An isoleucine on one of the target's helices sits where the two chains of the starting antibody meet, touched by both. The target is a DUF3850 domain-containing protein from Rosenbergiella, possibly just one domain of it, and the binder is an antibody Fv. All structures and effects described here are model predictions, untested by experiment.

Target sequence: MAVIHELKINPEYFVEVKDGRKKAELRKADREFLRGDYLLLREWNGYRFDRQLPVKVTHILPVRDFIPGGDDWVIMSFRMVTLDDISEIISAKVNDAGESL

Starting antibody: VH: EVQLVESGGGLVQPGGSLRLSCAASGYISKNEEVHWVRQAPGKGLEWVARVQLVTGITSYNQKFKGRFTLSVDNSKNTAYLQMNSLRAEDTAVYYCARNFFSWWGQGTLVTVSS VL: DIQMTQSPSSLSASVGDRVTITCRSSQSFLDSNGFIIIHWYQQKPGKAPKLLIYTLYSLASGVPSRFSGSGSGTDFTLTISSLQPEDFATYFCSQYWGGTLTFGQGTKVEIK

Backbone model:
Amino acid sequence: MAVIHELKINPEYFVEVKDGRKKAELRKADREFLRGDYLLLREWNGYRFDRQLPVKVTHILPVRDFIPGGDDWVIMSFRMVTLDDISEIISAKVNDAGESL
Amino acid sequence: EVQLVESGGGLVQPGGSLRLSCAASGYISKNEEVHWVRQAPGKGLEWVARVQLVTGITSYNQKFKGRFTLSVDNSKNTAYLQMNSLRAEDTAVYYCARNFFSWWGQGTLVTVSS
Amino acid sequence: DIQMTQSPSSLSASVGDRVTITCRSSQSFLDSNGFIIIHWYQQKPGKAPKLLIYTLYSLASGVPSRFSGSGSGTDFTLTISSLQPEDFATYFCSQYWGGTLTFGQGTKVEIK
């Protein structure tokens, strides 16, 4: 089951993702990131959230294989979500909440 | 070709019942949902209910509690909206939608009148 | 349940005008850890609604780039940068939360 990771992102980087120019994030792997997971990128200006944007992780590159001191870092490639992806995200949230009749 | 076809609308007396059908063709994702949305003549859109096709998990607009029931026949990729205890204010065109509202049927008219 | 209030209820505009329609949610998403699902739809008389914008910003397939979505918190907007003859229609927003969906009441865009 795909996981949704909420991540803060700088306003200037948020705009680049939204406009389709930025397609990767370098992050400390403080949790398990997997191919097929979603990142909910939350625009953070230092004291409040504003916009948000979901993306789907398509590839994970461990940094340790290339750079000394990169043991806890990954580069995540991602793409914009599709309507099918939105359906998966909603299904995961609803099913986790136990929603039914 | 992917299509979405509603049927089962018609004229019914107050207190009566109708069962609407929403038949889907083409690719059906494992997380696919079918939504029912109605529109009274000259009015806006009103969400009725949804069902997730694989799991059968449903949610309803509280306004219709106890009167409307969704069910699914996955062998036919068809969702059903059972409407009971119908009232004049239930008169509307009923649409089904899927692929998170990127596909809509043409609608089926339900008229509740004496 | 979340309430969605659209404004204006109607507007008159000329071809080439910039048109902005607003949807306000009764629930703020600024401090939410939840996923914001705001969609915009176009409906012409006698036709089913058509999805224009999904998830705040994304254009649905085949939708011209003159349509755009924006907003955060409680306030969300649909903008038509240069109104075309085929854009005279009624527009709706929706919000999906907790397995339920709420539509705004609609905004009719008419020829001036």
């Amino acid at each position: 089951m795909a996981v949704i990771h909420e991540l803060k992102i700088n306003p200037e980087y948020f705009v680049e993702v939204k406009d389709g120019r930025k397609k990767a994030e370098l992050r400390k792997a403080d949790r398990e990131f997997l191919r097929g997971d979603y990142l909910l990128l939350r625009e953070w200006n230092g004291y409040r959230f504003d916009r948000q944007l979901p993306v789907k992780v398509t590839h994970i590159l461990p940094v340790r294989d290339f750079i000394p001191g990169g043991d806890d870092w990954v580069i995540m490639s991602f793409r914009m979500v599709t309507l099918d992806d939105i359906s998966e995200i909603i299904s995961a949230k609803v099913n986790d909440a136990g929603e039914s009749l | 070709e992917v299509q979405l076809v509603e049927s089962g609308g018609g004229l019914v007396q107050p207190g009566g019942s109708l069962r609407l059908s929403c038949a889907a063709s083409g690719y059906i994702s494992k997380n696919e949902e079918v939504h029912w949305v109605r529109q009274a003549p000259g009015k806006g859109l009103e969400w009725v209910a949804r069902v997730q096709l694989v799991t059968g998990i449903t949610s309803y607009n509280q306004k219709f509690k106890g009167r409307f029931t969704l069910s699914v026949d996955n062998s036919k990729n068809t969702a059903y909206l059972q409407m009971n205890s119908l009232r004049a204010e239930d008169t509307a065109v009923y649409y089904c939608a899927r692929n998170f509202f990127s596909w809509w049927g043409q609608g089926t008219l339900v008229t509740v009148s004496s | 349940d979340i309430q969605m209030t659209q404004s204006p209820s109607s507007l008159s505009a000329s071809v080439g005008d910039r048109v902005t329609i607003t949807c306000r949610s009764s629930q703020s998403f600024l401090d939410s850890n939840g996923f914001i699902i705001i969609h915009w739809y176009q409906q012409k008389p006698g036709k089913a609604p058509k999805l224009l914008i999904y998830t705040l910003y994304s254009l649905a397939s085949g939708v011209p780039s003159r349509f755009s979505g924006s907003g955060s918190g409680t306030d969300f907007t649909l903008t038509i940068s240069s109104l075309q003859p085929e854009d005279f229609a009624t527009y709706f927003c929706s919000q999906y939360w907790g397995g339920t969906l709420t539509f705004g009441q609609g905004t009719k865009v008419e020829i001036k």

Heavy- and light-chain residues carry the prefixes H: and L:, and target residues, such as that isoleucine, I90, carry none. Numbering runs sequentially along each chain and follows no antibody scheme. Each round mutates the best design so far, called the template, and is judged against it.

Does Y to G at position L:57, in CDR-L2, reduce the binder's predicted affinity for the target?

Prediction: Yes, affinity seems to decrease. The tyrosine lies against K18 and R51, whereas glycine has no side chain to reach them. Nearby, L:L30 loses its hold on R42 and D50, and L:S72 trades its hydrogen bond to D50 for one to the F49 backbone. The ring probably helps seat this edge of the light chain. The starting design remains the template.

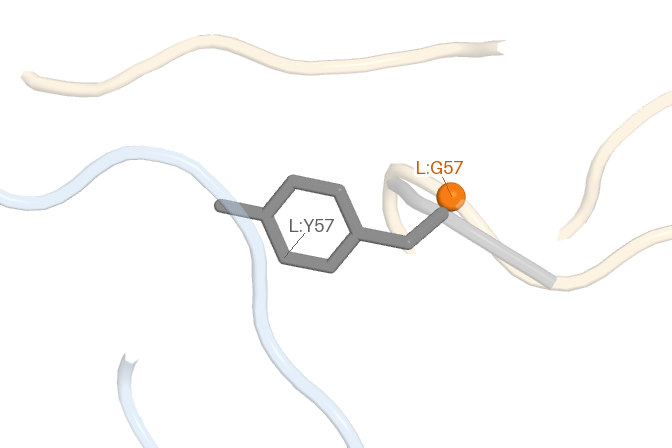
Y to G at L:57, with the old binder overlaid on the new pose and no target residue near enough to draw; close-ups show old side chains in gray, new ones in orange and target residues in blue. These views use one predicted model apiece and draw its polar contacts as dashes; the text counts only contacts that most of the models share.

After Q to F at position H:52, in CDR-H2, is the binder expected to bind more or less avidly?

Prediction: Much more avidly, it seems. Glutamine hydrogen-bonds to S91, while phenylalanine rests on both I90 and S91. Covering the nonpolar isoleucine is probably worth more than that polar bond. New hydrogen bonds also link H:E33 to S87 and H:N99 to D84, although H:F100 lets go of L83 and L:I37 of I90. The mutation enters the template.

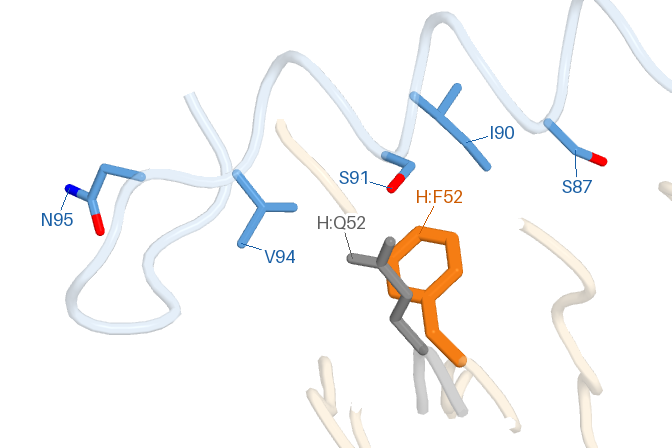
Q to F at H:52, beside target residues S87, I90, S91, V94 and N95.

Say what S to K at position H:102, N to G at L:33 and F to I at L:35 together do to the modelled interaction.

Prediction: They tighten it. In CDR-H3, serine only grazes L83, but lysine lies against it, presumably using its long hydrocarbon stem. In CDR-L1, the glycine remains marginal, and isoleucine keeps phenylalanine's partners, L40, P54 and I89. Between them, the backbone of L:G34 gains a hydrogen bond to Q52, suggesting a better-seated loop. The credit cannot be divided, and all three mutations carry forward.

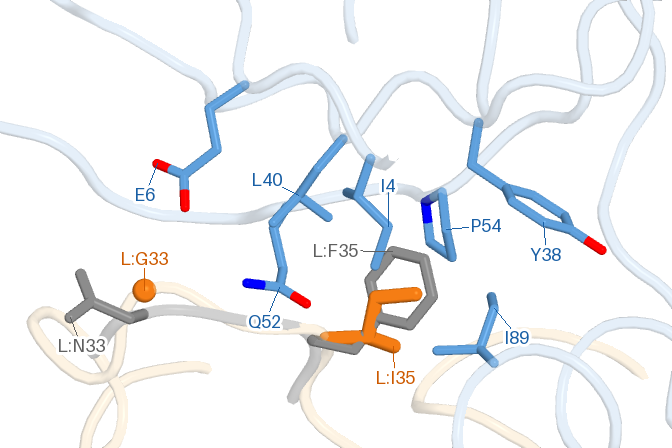
F to I at L:35 and N to G at L:33, with target residues including E6, L40, Q52, P54 and I89.

Do I to F at position L:35 and Y to S at L:54 reduce predicted affinity?

Prediction: Yes, affinity seems to decrease. The framework tyrosine L:Y54 hydrogen-bonds to the V81 backbone and covers T82 and L83; the short serine merely brushes L83. The restored phenylalanine touches I86 in place of I89, and the bond from L:G34 to Q52 disappears, as does the contact of L:L51 with L83. Either mutation could be responsible, and neither is kept.

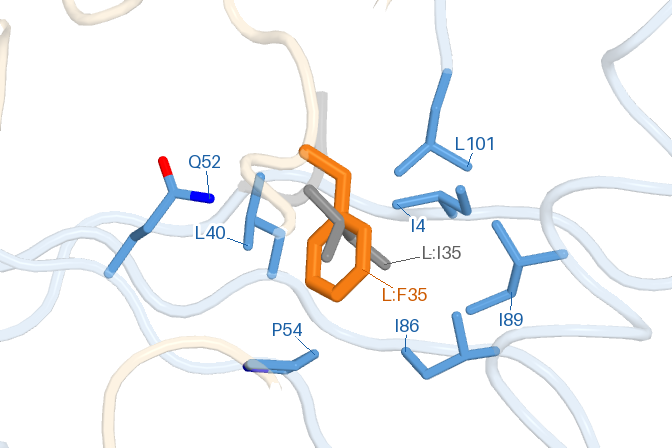
I to F at L:35, among target residues including L40, Q52, P54, I86 and I89.

After D to L at position L:31, in CDR-L1, is binding expected to be more or less avid?

Prediction: Apparently neither; binding looks unchanged. Aspartate has no stable partner on the target, and leucine only skims R42. The neighboring L:S32 gains a backbone hydrogen bond to R42, without evident benefit. This side chain seems to lie outside the working interface, and the template stands.

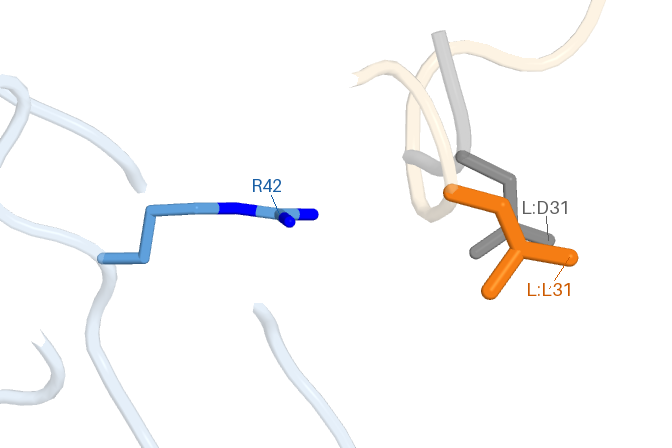
D to L at L:31, near target residue R42.

Say what E to Y at position H:33, F to N at H:52 and F to Y at H:100 do to the modelled interaction.

Prediction: They loosen it greatly. The small, polar asparagine abandons I90, S91 and V94, and H:I57 also leaves V94. In CDR-H1, tyrosine at H:33 gives up glutamate's hydrogen bond to S87 and leans on S91. In CDR-H3, tyrosine at H:100 keeps the same contacts with L83, I86 and I90. Uncovering the nonpolar helix face is a likely cost, though no mutation is isolated here. All are discarded.

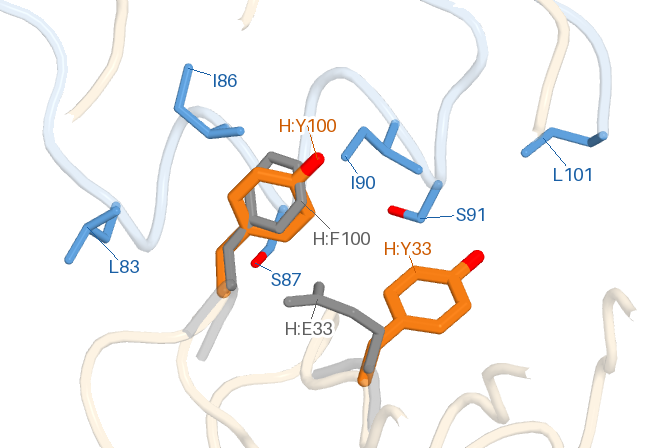
F to Y at H:100 and E to Y at H:33, with target residues including L83, I86, S87, I90 and S91.

Does F to Y at position H:52, on its own, reduce predicted affinity?

Prediction: Yes, affinity seems to decrease. Tyrosine adds only a hydroxyl, yet it loses I90 and V94 and retains just S91. Burying a hydroxyl without a bonding partner is costly, which may push the ring off this greasy patch. The template keeps phenylalanine.

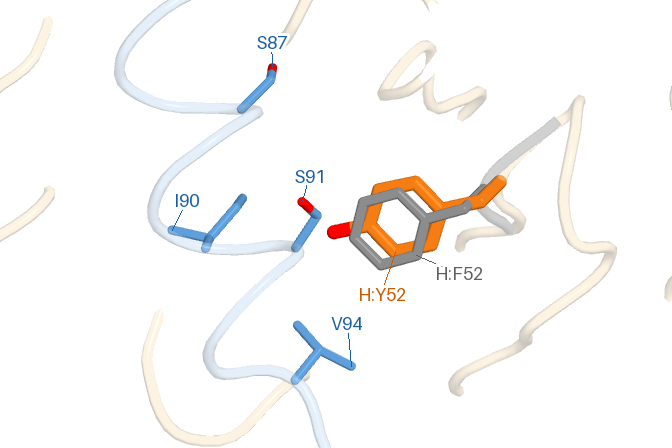
F to Y at H:52, beside target residues S87, I90, S91 and V94.

After L to A at position L:30, in CDR-L1, is binding expected to be more or less avid?

Prediction: Apparently neither; binding looks much the same. Alanine no longer reaches D50, and L:Y57 slips off R51, but the hydrogen bond to R42 survives because the binder's backbone makes it. Leucine's contact with the charged D50 seems to be worth little. The template is unchanged.

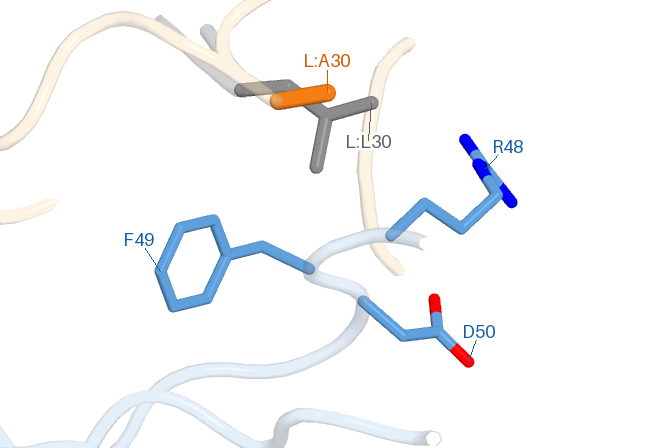
L to A at L:30, near target residues R48, F49 and D50.

Say what L to V at position L:30 does to the modelled interaction.

Prediction: Nothing notable; the interaction holds. Valine touches F49 instead of D50 and preserves the backbone bond to R42. With leucine, alanine and valine performing alike, the main chain appears to matter more here than the side chain. Leucine stays.

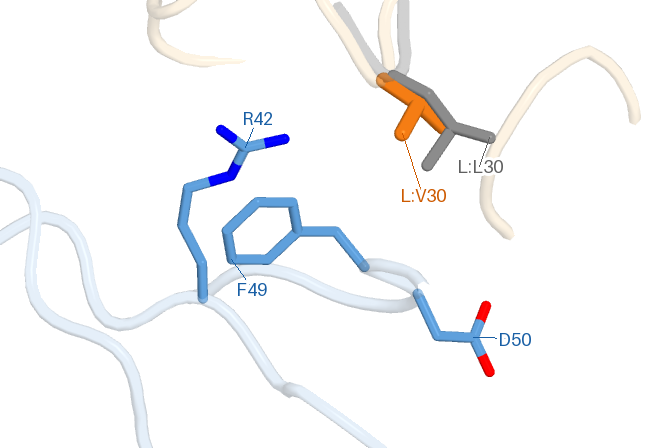
L to V at L:30, near target residues R42, F49 and D50.

Do S to F at position H:29 and G to D at L:34 reduce predicted affinity?

Prediction: No, affinity seems to increase. In CDR-H1, a serine with no lasting contact becomes a ring lying across D84 and S87. In CDR-L1, aspartate retains the backbone bond to Q52 and adds a salt bridge to K93. H:N31 leaves S87, but H:N99 now hydrogen-bonds to it and to the L83 backbone. The added surface and the charge pairing could each help, and both mutations join the template.

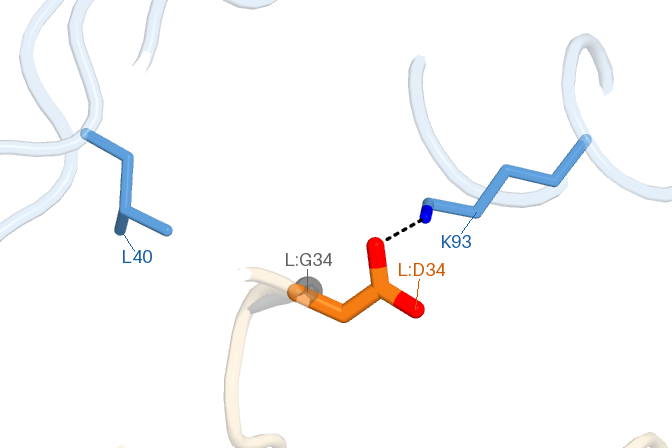
G to D at L:34, with target residues L40 and K93.

After E to Y at position H:33, G to R at L:33 and I to Y at L:35, is binding expected to be more or less avid?

Prediction: Far less avid, it seems. The light chain gains contacts, as arginine forms a salt bridge with E6 and tyrosine adds L40 to P54 and I89. In the heavy chain, however, H:Y33 rests on S87 and I90 without glutamate's hydrogen bond, while H:F52 loses I90 and H:F29 loses S87. The bulky tyrosine may displace its neighbors. It features in both large setbacks so far, but never alone, so its role is uncertain. None of these mutations is kept.

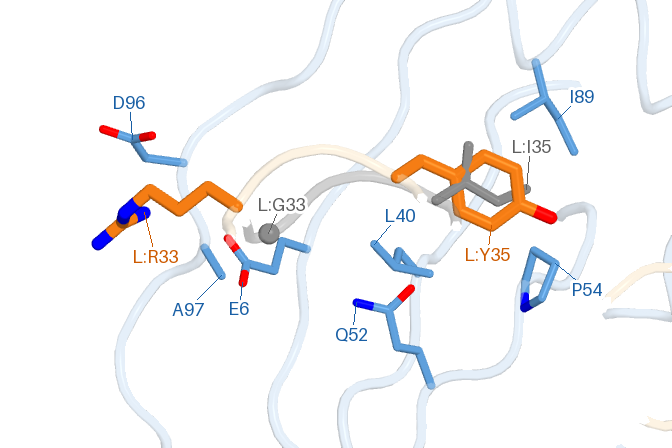
I to Y at L:35 and G to R at L:33, with target residues including E6, L40, P54 and I89.

Say what F to L at position H:52 and Y to R at L:96 do to the modelled interaction.

Prediction: They loosen it. Leucine holds S91 and V94 but misses I90, suggesting that nonpolar character alone cannot replace the ring. Arginine in CDR-L3 still touches I90, though it brings a charge beside a hydrophobic residue. The hydrogen bonds from H:E33 to S87 and from H:N99 to the L83 backbone also vanish. Either mutation may contribute, and the template stands.

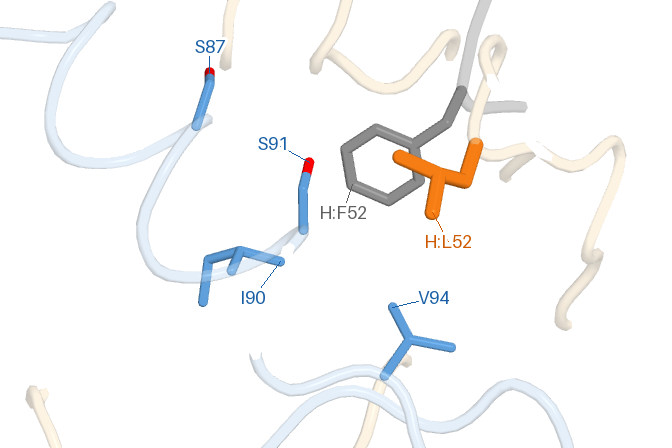
F to L at H:52, beside target residues S87, I90, S91 and V94.

Does Y to R at position L:57 reduce predicted affinity?

Prediction: Yes, affinity seems to decrease. Tyrosine spans K18, R51 and L53. Arginine keeps only K18 and places its positive charge near R51, where repulsion is likely. Together with the glycine result, this suggests that the basic patch suits a large, uncharged ring. Tyrosine is retained.

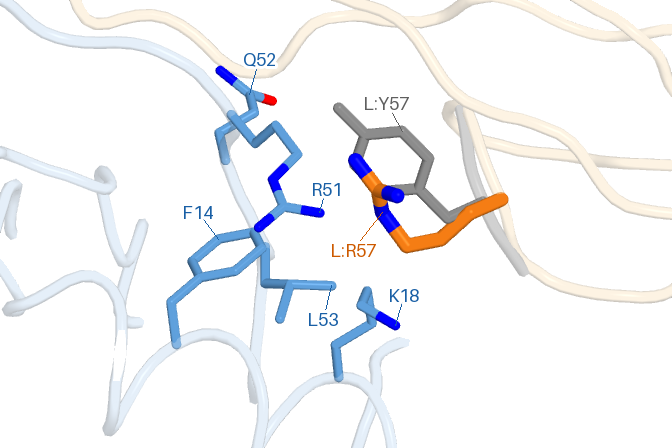
Y to R at L:57, among target residues F14, K18, R51, Q52 and L53.

After T to S at position H:55, in CDR-H2, is binding expected to be more or less avid?

Prediction: Apparently neither; binding looks unchanged. Both residues only graze N95, so removing threonine's methyl group takes little from the interface. The template keeps threonine.

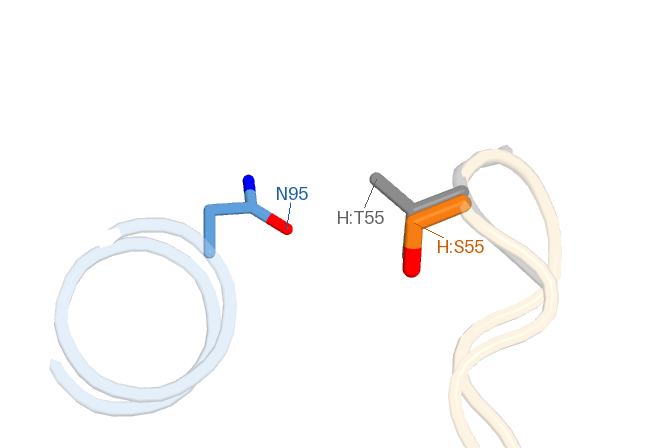
T to S at H:55, near target residue N95.

Say what D to N at position L:34, Y to R at L:57 and Y to G at L:96 do to the modelled interaction.

Prediction: They loosen it greatly. The variant has no reliable docked arrangement, so its contacts cannot be read. Chemically, asparagine lacks the charge that pairs with K93, glycine removes a ring from I90, and arginine at L:57 is already unfavorable alone. These costs may add up, and the mutations are dropped.

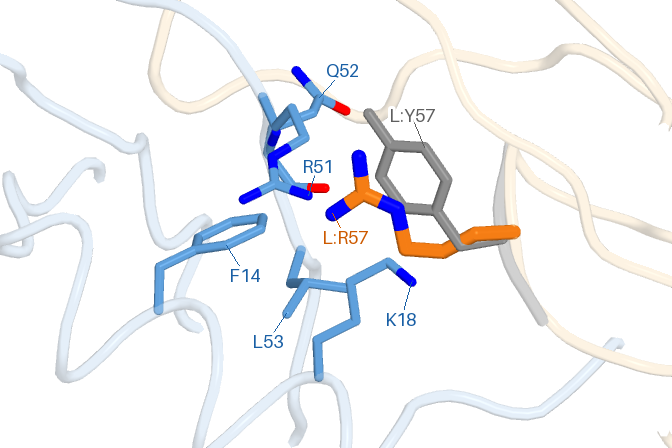
Y to R at L:57, with the variant overlaid on the earlier design's pose, near target residues F14, K18, R51, Q52 and L53.

The best design overall is the template from round 10, which has a confidently modelled interface and is predicted to bind far better than the start. It carries H:F29, H:F52, H:K102, L:G33, L:D34 and L:I35.

Final antibody: VH: EVQLVESGGGLVQPGGSLRLSCAASGYIFKNEEVHWVRQAPGKGLEWVARVFLVTGITSYNQKFKGRFTLSVDNSKNTAYLQMNSLRAEDTAVYYCARNFFKWWGQGTLVTVSS VL: DIQMTQSPSSLSASVGDRVTITCRSSQSFLDSGDIIIIHWYQQKPGKAPKLLIYTLYSLASGVPSRFSGSGSGTDFTLTISSLQPEDFATYFCSQYWGGTLTFGQGTKVEIK

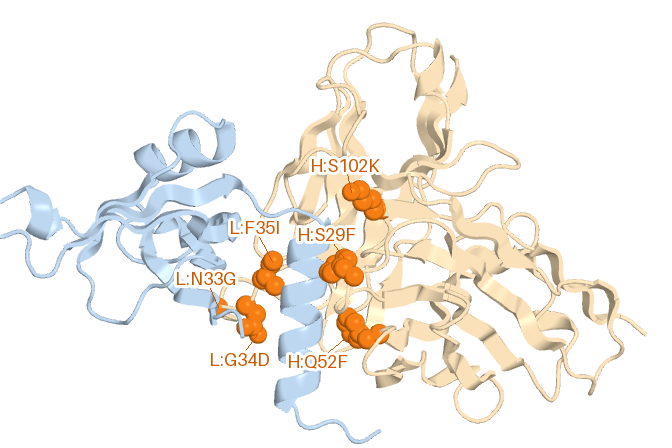
The whole final complex, with the target in pale blue, the binder in pale orange and side chains that differ from the start as orange spheres.

Above all, the predictions favor covering the target's helix face from L83 to V94 with nonpolar surface. Phenylalanine at H:52, against I90 and V94, is the best-supported choice. H:F100, L:I37 and L:Y96 also surround I90, while H:K102 and L:Y54 cover L83. The helix's polar D84 and S87 take hydrogen bonds from H:N99, S87 takes another from H:E33, and H:F29 lies across both.

On the light-chain side, the predictions favor tyrosine at L:57 against K18, R51 and L53, along with backbone bonds from CDR-L1 to R42 and Q52. An acid at L:34 facing K93 and isoleucine at L:35 on P54 and I89 also look suitable, though each arrives with other mutations. Positions L:30, L:31 and H:55 tolerate the substitutions tried.

The predictions argue against polar groups at H:52 and against glycine or a positive charge at L:57. More tentatively, they disfavor leucine at H:52, tyrosine at H:33 and removing the rings at L:54 and L:96. A new salt bridge at the rim is not expected to rescue a design whose fit around I90 is disturbed.